# An antibody Fv against a bacterial nucleotidyltransferase

The binder covers a mostly helical surface of a bacterial nucleotidyltransferase. The light chain lies along the stretch from L29 to K47, where nonpolar side chains mix with Q36, E39 and E43. The heavy chain meets the helix bearing R90 and N91, and both chains reach the following loop, around H95, V96 and Y97.

Target: MRPETLVRDYRAACDKLAAAMRKKDPSELERAGAIQYFELAFELGWKACKAKAEELGLTEVRSPRAALREAMAQKWIRDETRWLEMLEARNRMAHVYSAEQALEVFGRLADFSRALGQLAQALEGLAETK

Starting Fv: VH: DVQLQESGPSLVKPSQTLSLTCSVTGDSITGEYWSWIRKFPGNRLEYMGYVYSPKDKYYNPSLKSRISITRDTSKNQYYLDLNSVTTEDTATYYCANLLDDYWGQGTLVTVSA VL: DIVLTQSPATLSVTPGNSVSLSCRASQSVLIALHWYQQKSHESPRLLIKFAALLESGIPSRFSGSGSGTDFTLSINSVETEDFGMYFCQQAFSQNLTFGGGTKLEIK

Co-folded model of the target and the binder:
């Protein structure tokens, strides 16, 4: 169990997504890449939450939805609505990629990127006080 | 742990409907995508479709007129119905959540007169 | 339908050696390409998501590469538990498809 490694990898994925969102006039491939960085960041984020919860002795974090509930209980995240939107976007895009859904998700990625970065900051703060 | 288990007949006659149940334990099925996949003799895998909600479903076009995938949240189960089966529908059927890599152990269904 | 062509169909290897398995898509799937392992009498197991993301609990001797139409699964220093079937799967289109598989067997 290596929560510091997961938090570091999570921050790196968040930074790649943030960089993709600064790209001006992204191509279709660049938009698809940004969405895939979002999916990667989301996977690492909930797994980092799971690892931090396990350090606290919490063993019921076995899914992204359970990780979201625990992160809210621990106050690692503040915007429940945004995180539920991210979870639904992650589930939808990971099952099927369509051009119409991709454009809709891409339109929300800036907000998603900010929320993911806030969790990264919260988890990094826990590592420093440990 | 989340566990999936298929149940249903192992033998179905041609022209009948194949009906399978996937029982999910360890978490609620709401808010997730639940799929059926089958493996033919010869190791070919085919994605059959998913259910997310009563109005958010997908069926493989090759099966679209014959297939129905439904769920019952009160029983935490989802279902496969495949109509008008032929011997070409003989396969091992899996229920799965592909995103989180949860699979049932698979159930062999033989279609034979 | 997006057709995934895997090669070789069968790959015989002595444990300790390294191998690469190929998956070619009939059109670009960007990085929406996943790899599964299936051993006899078992359900498939996800190894790699998005061409290169190794799943938790999968040994680091597994790696993936590629984007667009050409993808590779590599196994560095094959172990006896690695023998079985390997499938690629695309999630670019709603009609998900699997490759025909590569059988990895002991030489």

Binder residues carry H: or L: for the heavy or light chain, and target residues have no prefix. Numbering is sequential along each chain and follows no antibody scheme. All structures and changes in binding described here come from computation, not experiment. Each variant is compared with the reference, the best design up to that point.

## The light-chain loops

The first variant, F to Y at position L:92 in CDR-L3, ranks about level with the starting design. Either ring packs against Y97, and the added hydroxyl finds no partner, so it appears to be tolerated without contributing. L:F92 stays.

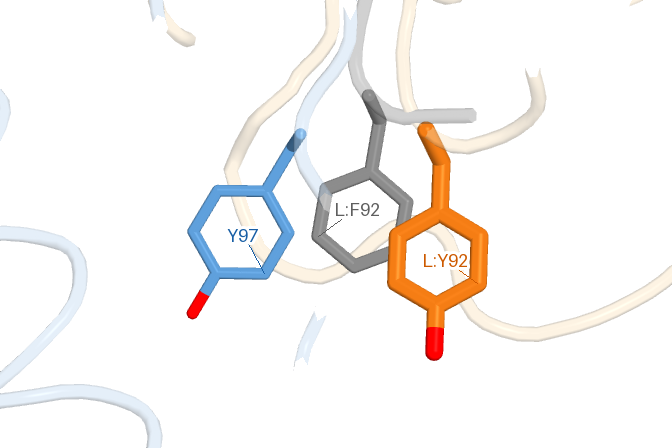
F to Y at L:92 beside Y97, with the old side chain in gray, the new one in orange and target residues in blue. In every panel, a dashed line is a polar contact in that particular model; a bond that most other predictions lack is treated as absent in the text.

With A to G at position L:32 in CDR-L1, predicted affinity rises. Alanine and glycine both only graze Q36, but the neighboring L:I31 now packs on Y37. Removing the methyl group may let the loop settle differently against the helix. This variant becomes the reference.

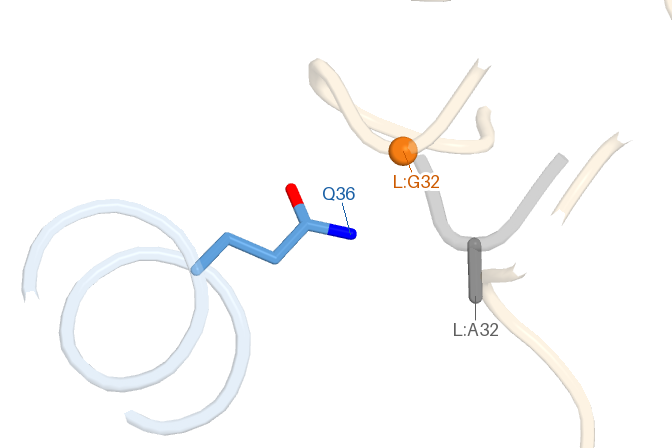
A to G at L:32, shown with Q36.

Changing F to L at position L:50 in CDR-L2 weakens the modelled interaction. The phenylalanine lies against E39 and L40. Leucine keeps E39, trades L40 for Y97 and makes a backbone hydrogen bond to Q36, but the whole pose shifts. L:V29 loses its own backbone bond to Q36, and L:L30 leaves L29 and A32 for E28, Y97 and A99. The new contacts apparently do not repay this displacement, and the edit is dropped.

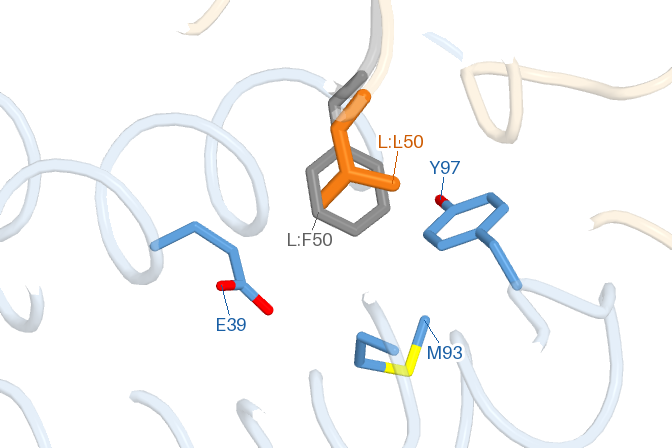
F to L at L:50 with E39, M93 and Y97, the old binder laid onto the new pose.

L to R at position L:53, also in CDR-L2, ranks far worse. The leucine rests on L40, E43 and L44, whereas the arginine variant cannot be placed with confidence, so it has no contacts to interpret. Plausibly a positive charge sits badly against two leucines and near K47, even with E43 close by.

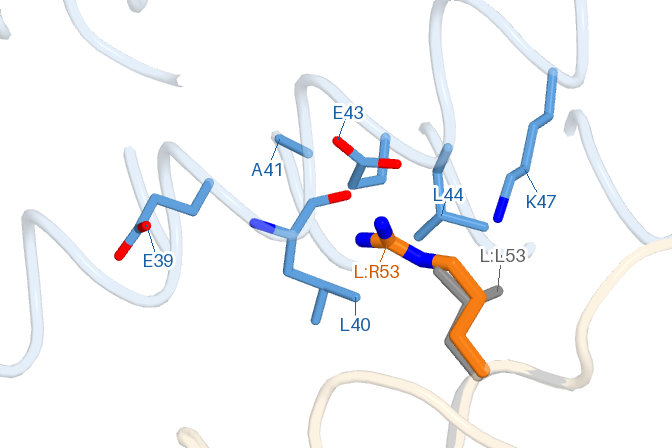
L to R at L:53, with the variant laid onto the earlier design's pose among E39, L40, A41, E43, L44 and K47.

## Around Q36 and L40

Predicted affinity falls with I to V at position L:31 in CDR-L1. Valine preserves the backbone hydrogen bond to Q36 and still packs on that residue, but being a carbon shorter, it misses Y37. L:L53 also loses L40. New contacts from L:F50 to E43 and from L:F92 to A32 do not seem to compensate.

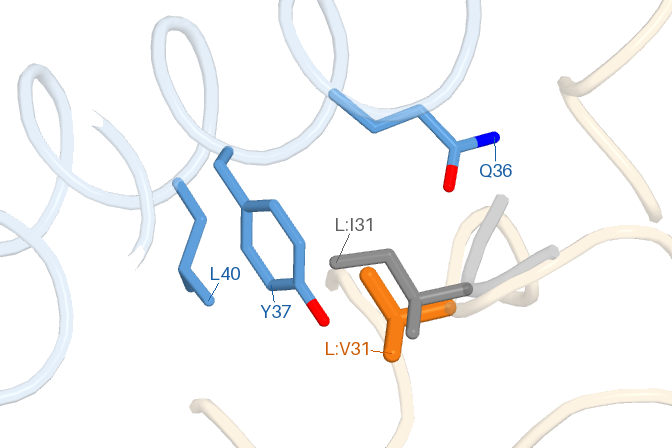
I to V at L:31, shown with Q36, Y37 and L40.

I to H at position L:31 ranks worse than the reference too. The backbone bond survives, but the packing on Q36 and Y37 disappears. A flat, polar ring is probably a poor substitute for a branched hydrocarbon here.

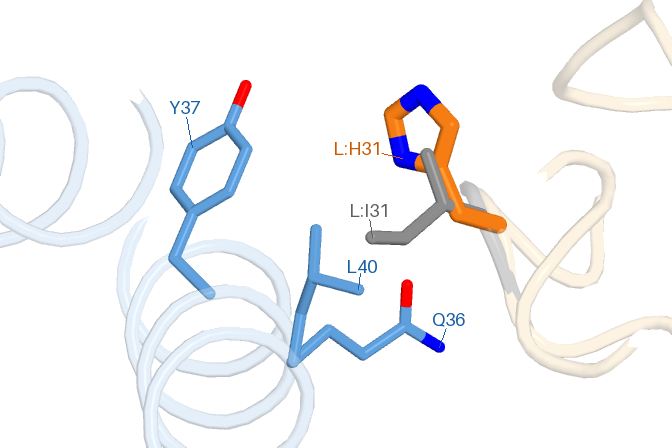
I to H at L:31 beside Q36, Y37 and L40.

The modelled interaction gets weaker with L to G at position L:53. Without a side chain, this position loses E43 and hardly reaches L40 and L44. That suggests the leucine earns its place by covering their nonpolar surface. The reference is unchanged.

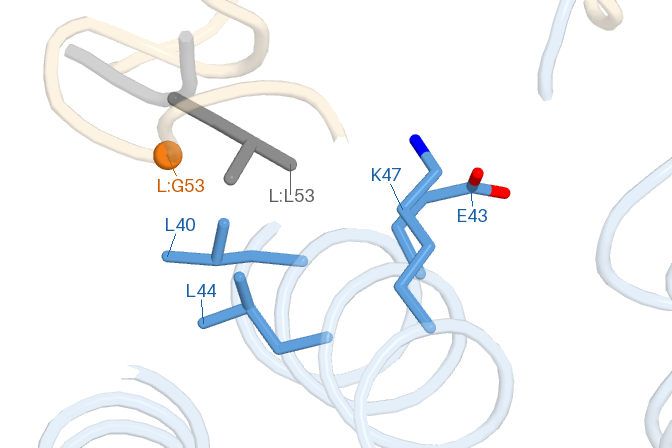
L to G at L:53, facing L40, E43, L44 and K47.

## CDR-L3 and the contacts along the helix

S to I at position L:93 in CDR-L3 strengthens the modelled interaction. Neither residue makes a consistent contact with the target in this comparison, but the adjacent L:F92 gains packing on A32 and Y97, the latter a contact that comes and goes between models. The effect may be indirect, with the branched side chain restraining the loop. L:I93 joins L:G32 in the new reference.

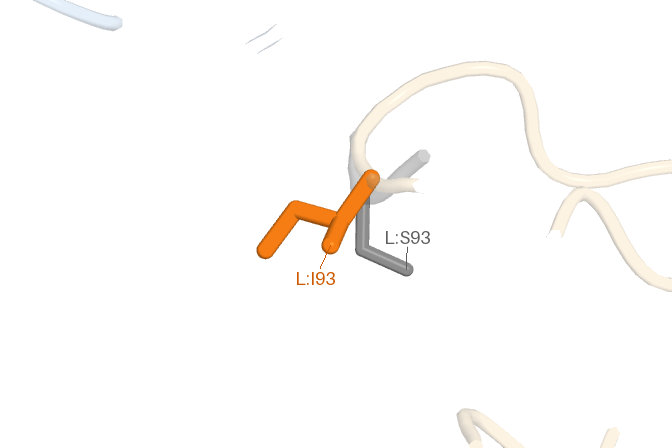
S to I at L:93, with no target residue close enough to be drawn.

L to Y at position L:53 leaves predicted affinity essentially unchanged. Tyrosine still covers L40 and L44, and it exchanges E43 for D9. Elsewhere, H:Y58 replaces H:Y50 against V96, L:L30 loses A32 and L:F92 loses Y97. Taken with the arginine and glycine results, this suggests that the site needs uncharged bulk more than one exact shape. The leucine is retained.

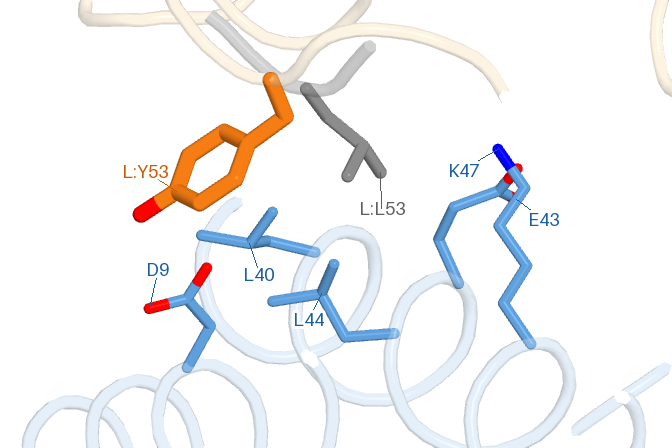
L to Y at L:53, shown with D9, L40, E43, L44 and K47.

The variant with N in place of L at position L:30, in CDR-L1, ranks worse. Leucine spans L29, A32 and Q36. Asparagine packs only on Q36, to which it also hydrogen-bonds, while L:F92 gains Q36 and loses Y97. The polar bond appears to be worth less than the hydrophobic contact it replaces.

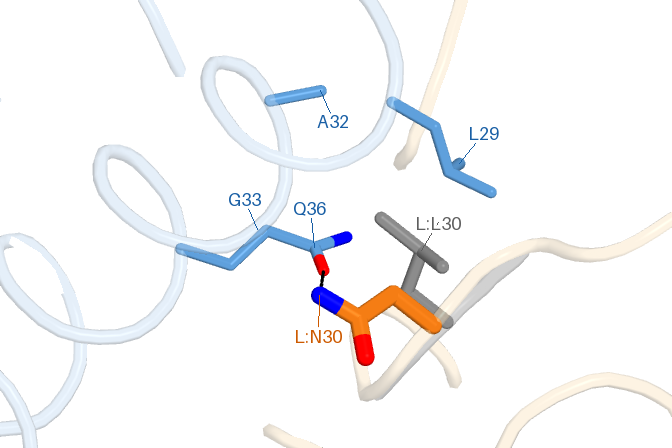
L to N at L:30 beside L29, A32, G33 and Q36.

For I to T at position L:31, predicted affinity drops. Threonine keeps the backbone bond to Q36 and replaces the isoleucine's packing there with a side-chain hydrogen bond. L:L53 comes off E43, and L:F92 off Y97. Again, a hydrogen bond to Q36 seems not to make up for lost packing, and the reference stands.

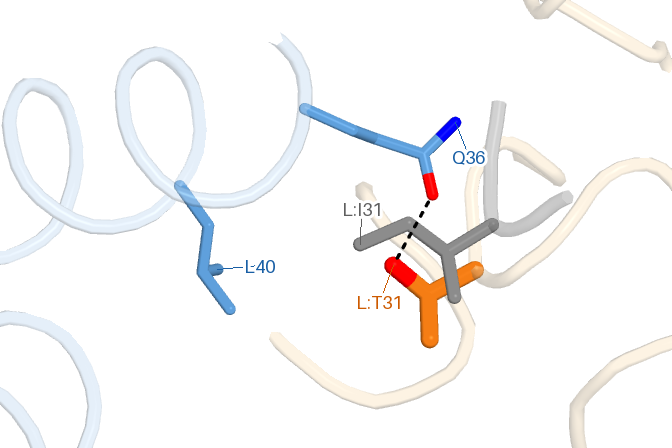
I to T at L:31, shown with Q36 and L40.

## CDR-H3 and the light-chain contacts near E39

L to A at position H:99 in CDR-H3 ranks far better. The leucine packs on R90, N91, A94 and H95. Alanine packs only on N91, but its backbone now hydrogen-bonds to R90. H:Y33 also gains hydrogen bonds to E88 and R92, and H:Y47 takes over from H:Y50 against V96. On the light chain, L:F92 loses Y97 and L:Q94 loses a bond to the H95 backbone.

The likely reading is that leucine, for all its contacts, holds the heavy chain away from this helix, and a smaller residue lets the polar groups meet. H:A99 is carried into the reference.

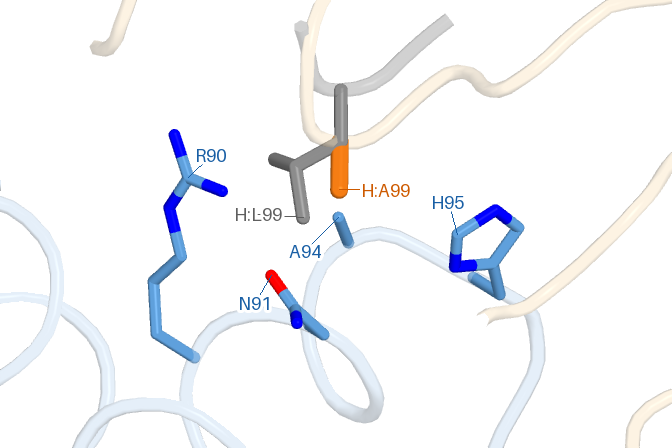
L to A at H:99, facing R90, N91, A94 and H95.

F to K at position L:50 makes no appreciable difference to the ranking. Lysine gives up L40 but still packs on E39 and adds a salt bridge to it, while L:I93 picks up the target's A99. Charge pairing may roughly offset the lost packing, so the weaker prediction for leucine need not mean that a ring is required. L:F50 remains.

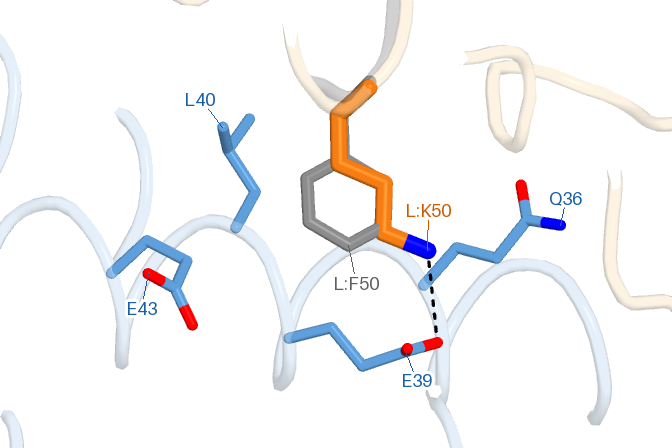
F to K at L:50, shown with Q36, E39, L40 and E43.

With I to S at position L:31, the modelled interaction weakens. Serine retains the backbone bond to Q36 but packs on neither Q36 nor Y37, and L:L53 loses E43 and L44. Every replacement tried here keeps that backbone bond yet ranks worse, which points to the isoleucine's nonpolar bulk and shape as what matters.

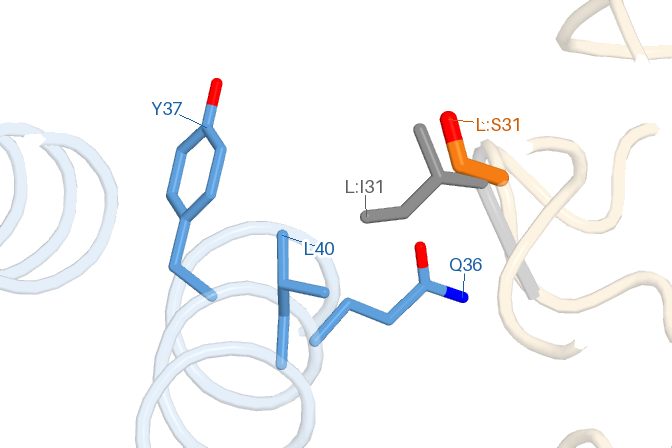
I to S at L:31 beside Q36, Y37 and L40.

## What this surface asks of a binder

The best design combines A to G at L:32, S to I at L:93 and L to A at H:99. It ranks far better than the start, and its interface is predicted with confidence.

Final Fv: VH: DVQLQESGPSLVKPSQTLSLTCSVTGDSITGEYWSWIRKFPGNRLEYMGYVYSPKDKYYNPSLKSRISITRDTSKNQYYLDLNSVTTEDTATYYCANLADDYWGQGTLVTVSA VL: DIVLTQSPATLSVTPGNSVSLSCRASQSVLIGLHWYQQKSHESPRLLIKFAALLESGIPSRFSGSGSGTDFTLSINSVETEDFGMYFCQQAFIQNLTFGGGTKLEIK

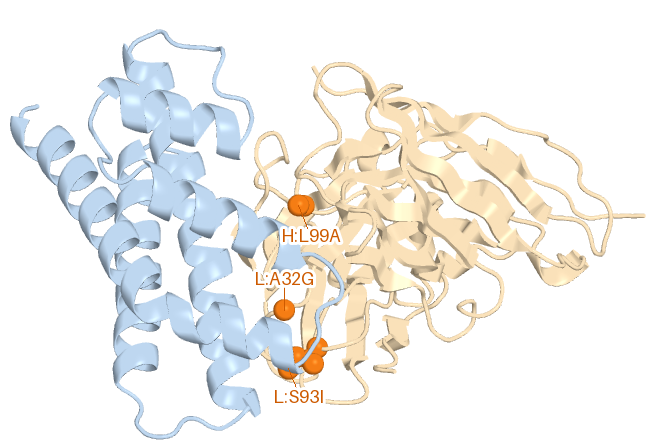
The whole final complex, with the target in pale blue, the binder in pale orange and side chains that differ from the start as orange spheres.

On the light chain, the predictions favor nonpolar cover for the target's helix: leucine at L:30 over L29 and A32, isoleucine at L:31 against Q36 and Y37, and leucine or tyrosine at L:53 over L40 and L44. L:50 accepts phenylalanine or lysine beside E39, and L:92 accepts either aromatic residue tried. Glycine is preferred at L:32, as is isoleucine at L:93, which packs on Y97 in the final model.

On the heavy chain, they favor a small residue at H:99, whose backbone can bond to R90, accompanied by H:Y33 bonding to E88 and R92. Salt bridges from H:E32 to R65, H:D56 to R92, H:D100 to R90, L:K49 to E43 and L:E55 to K47 complete the modelled interface, though no variant tests them directly.

The predictions argue against trading the packing at L:30 or L:31 for polar contacts with Q36, and against shortening L:31. They also disfavor arginine or glycine at L:53, and leucine at L:50 or H:99.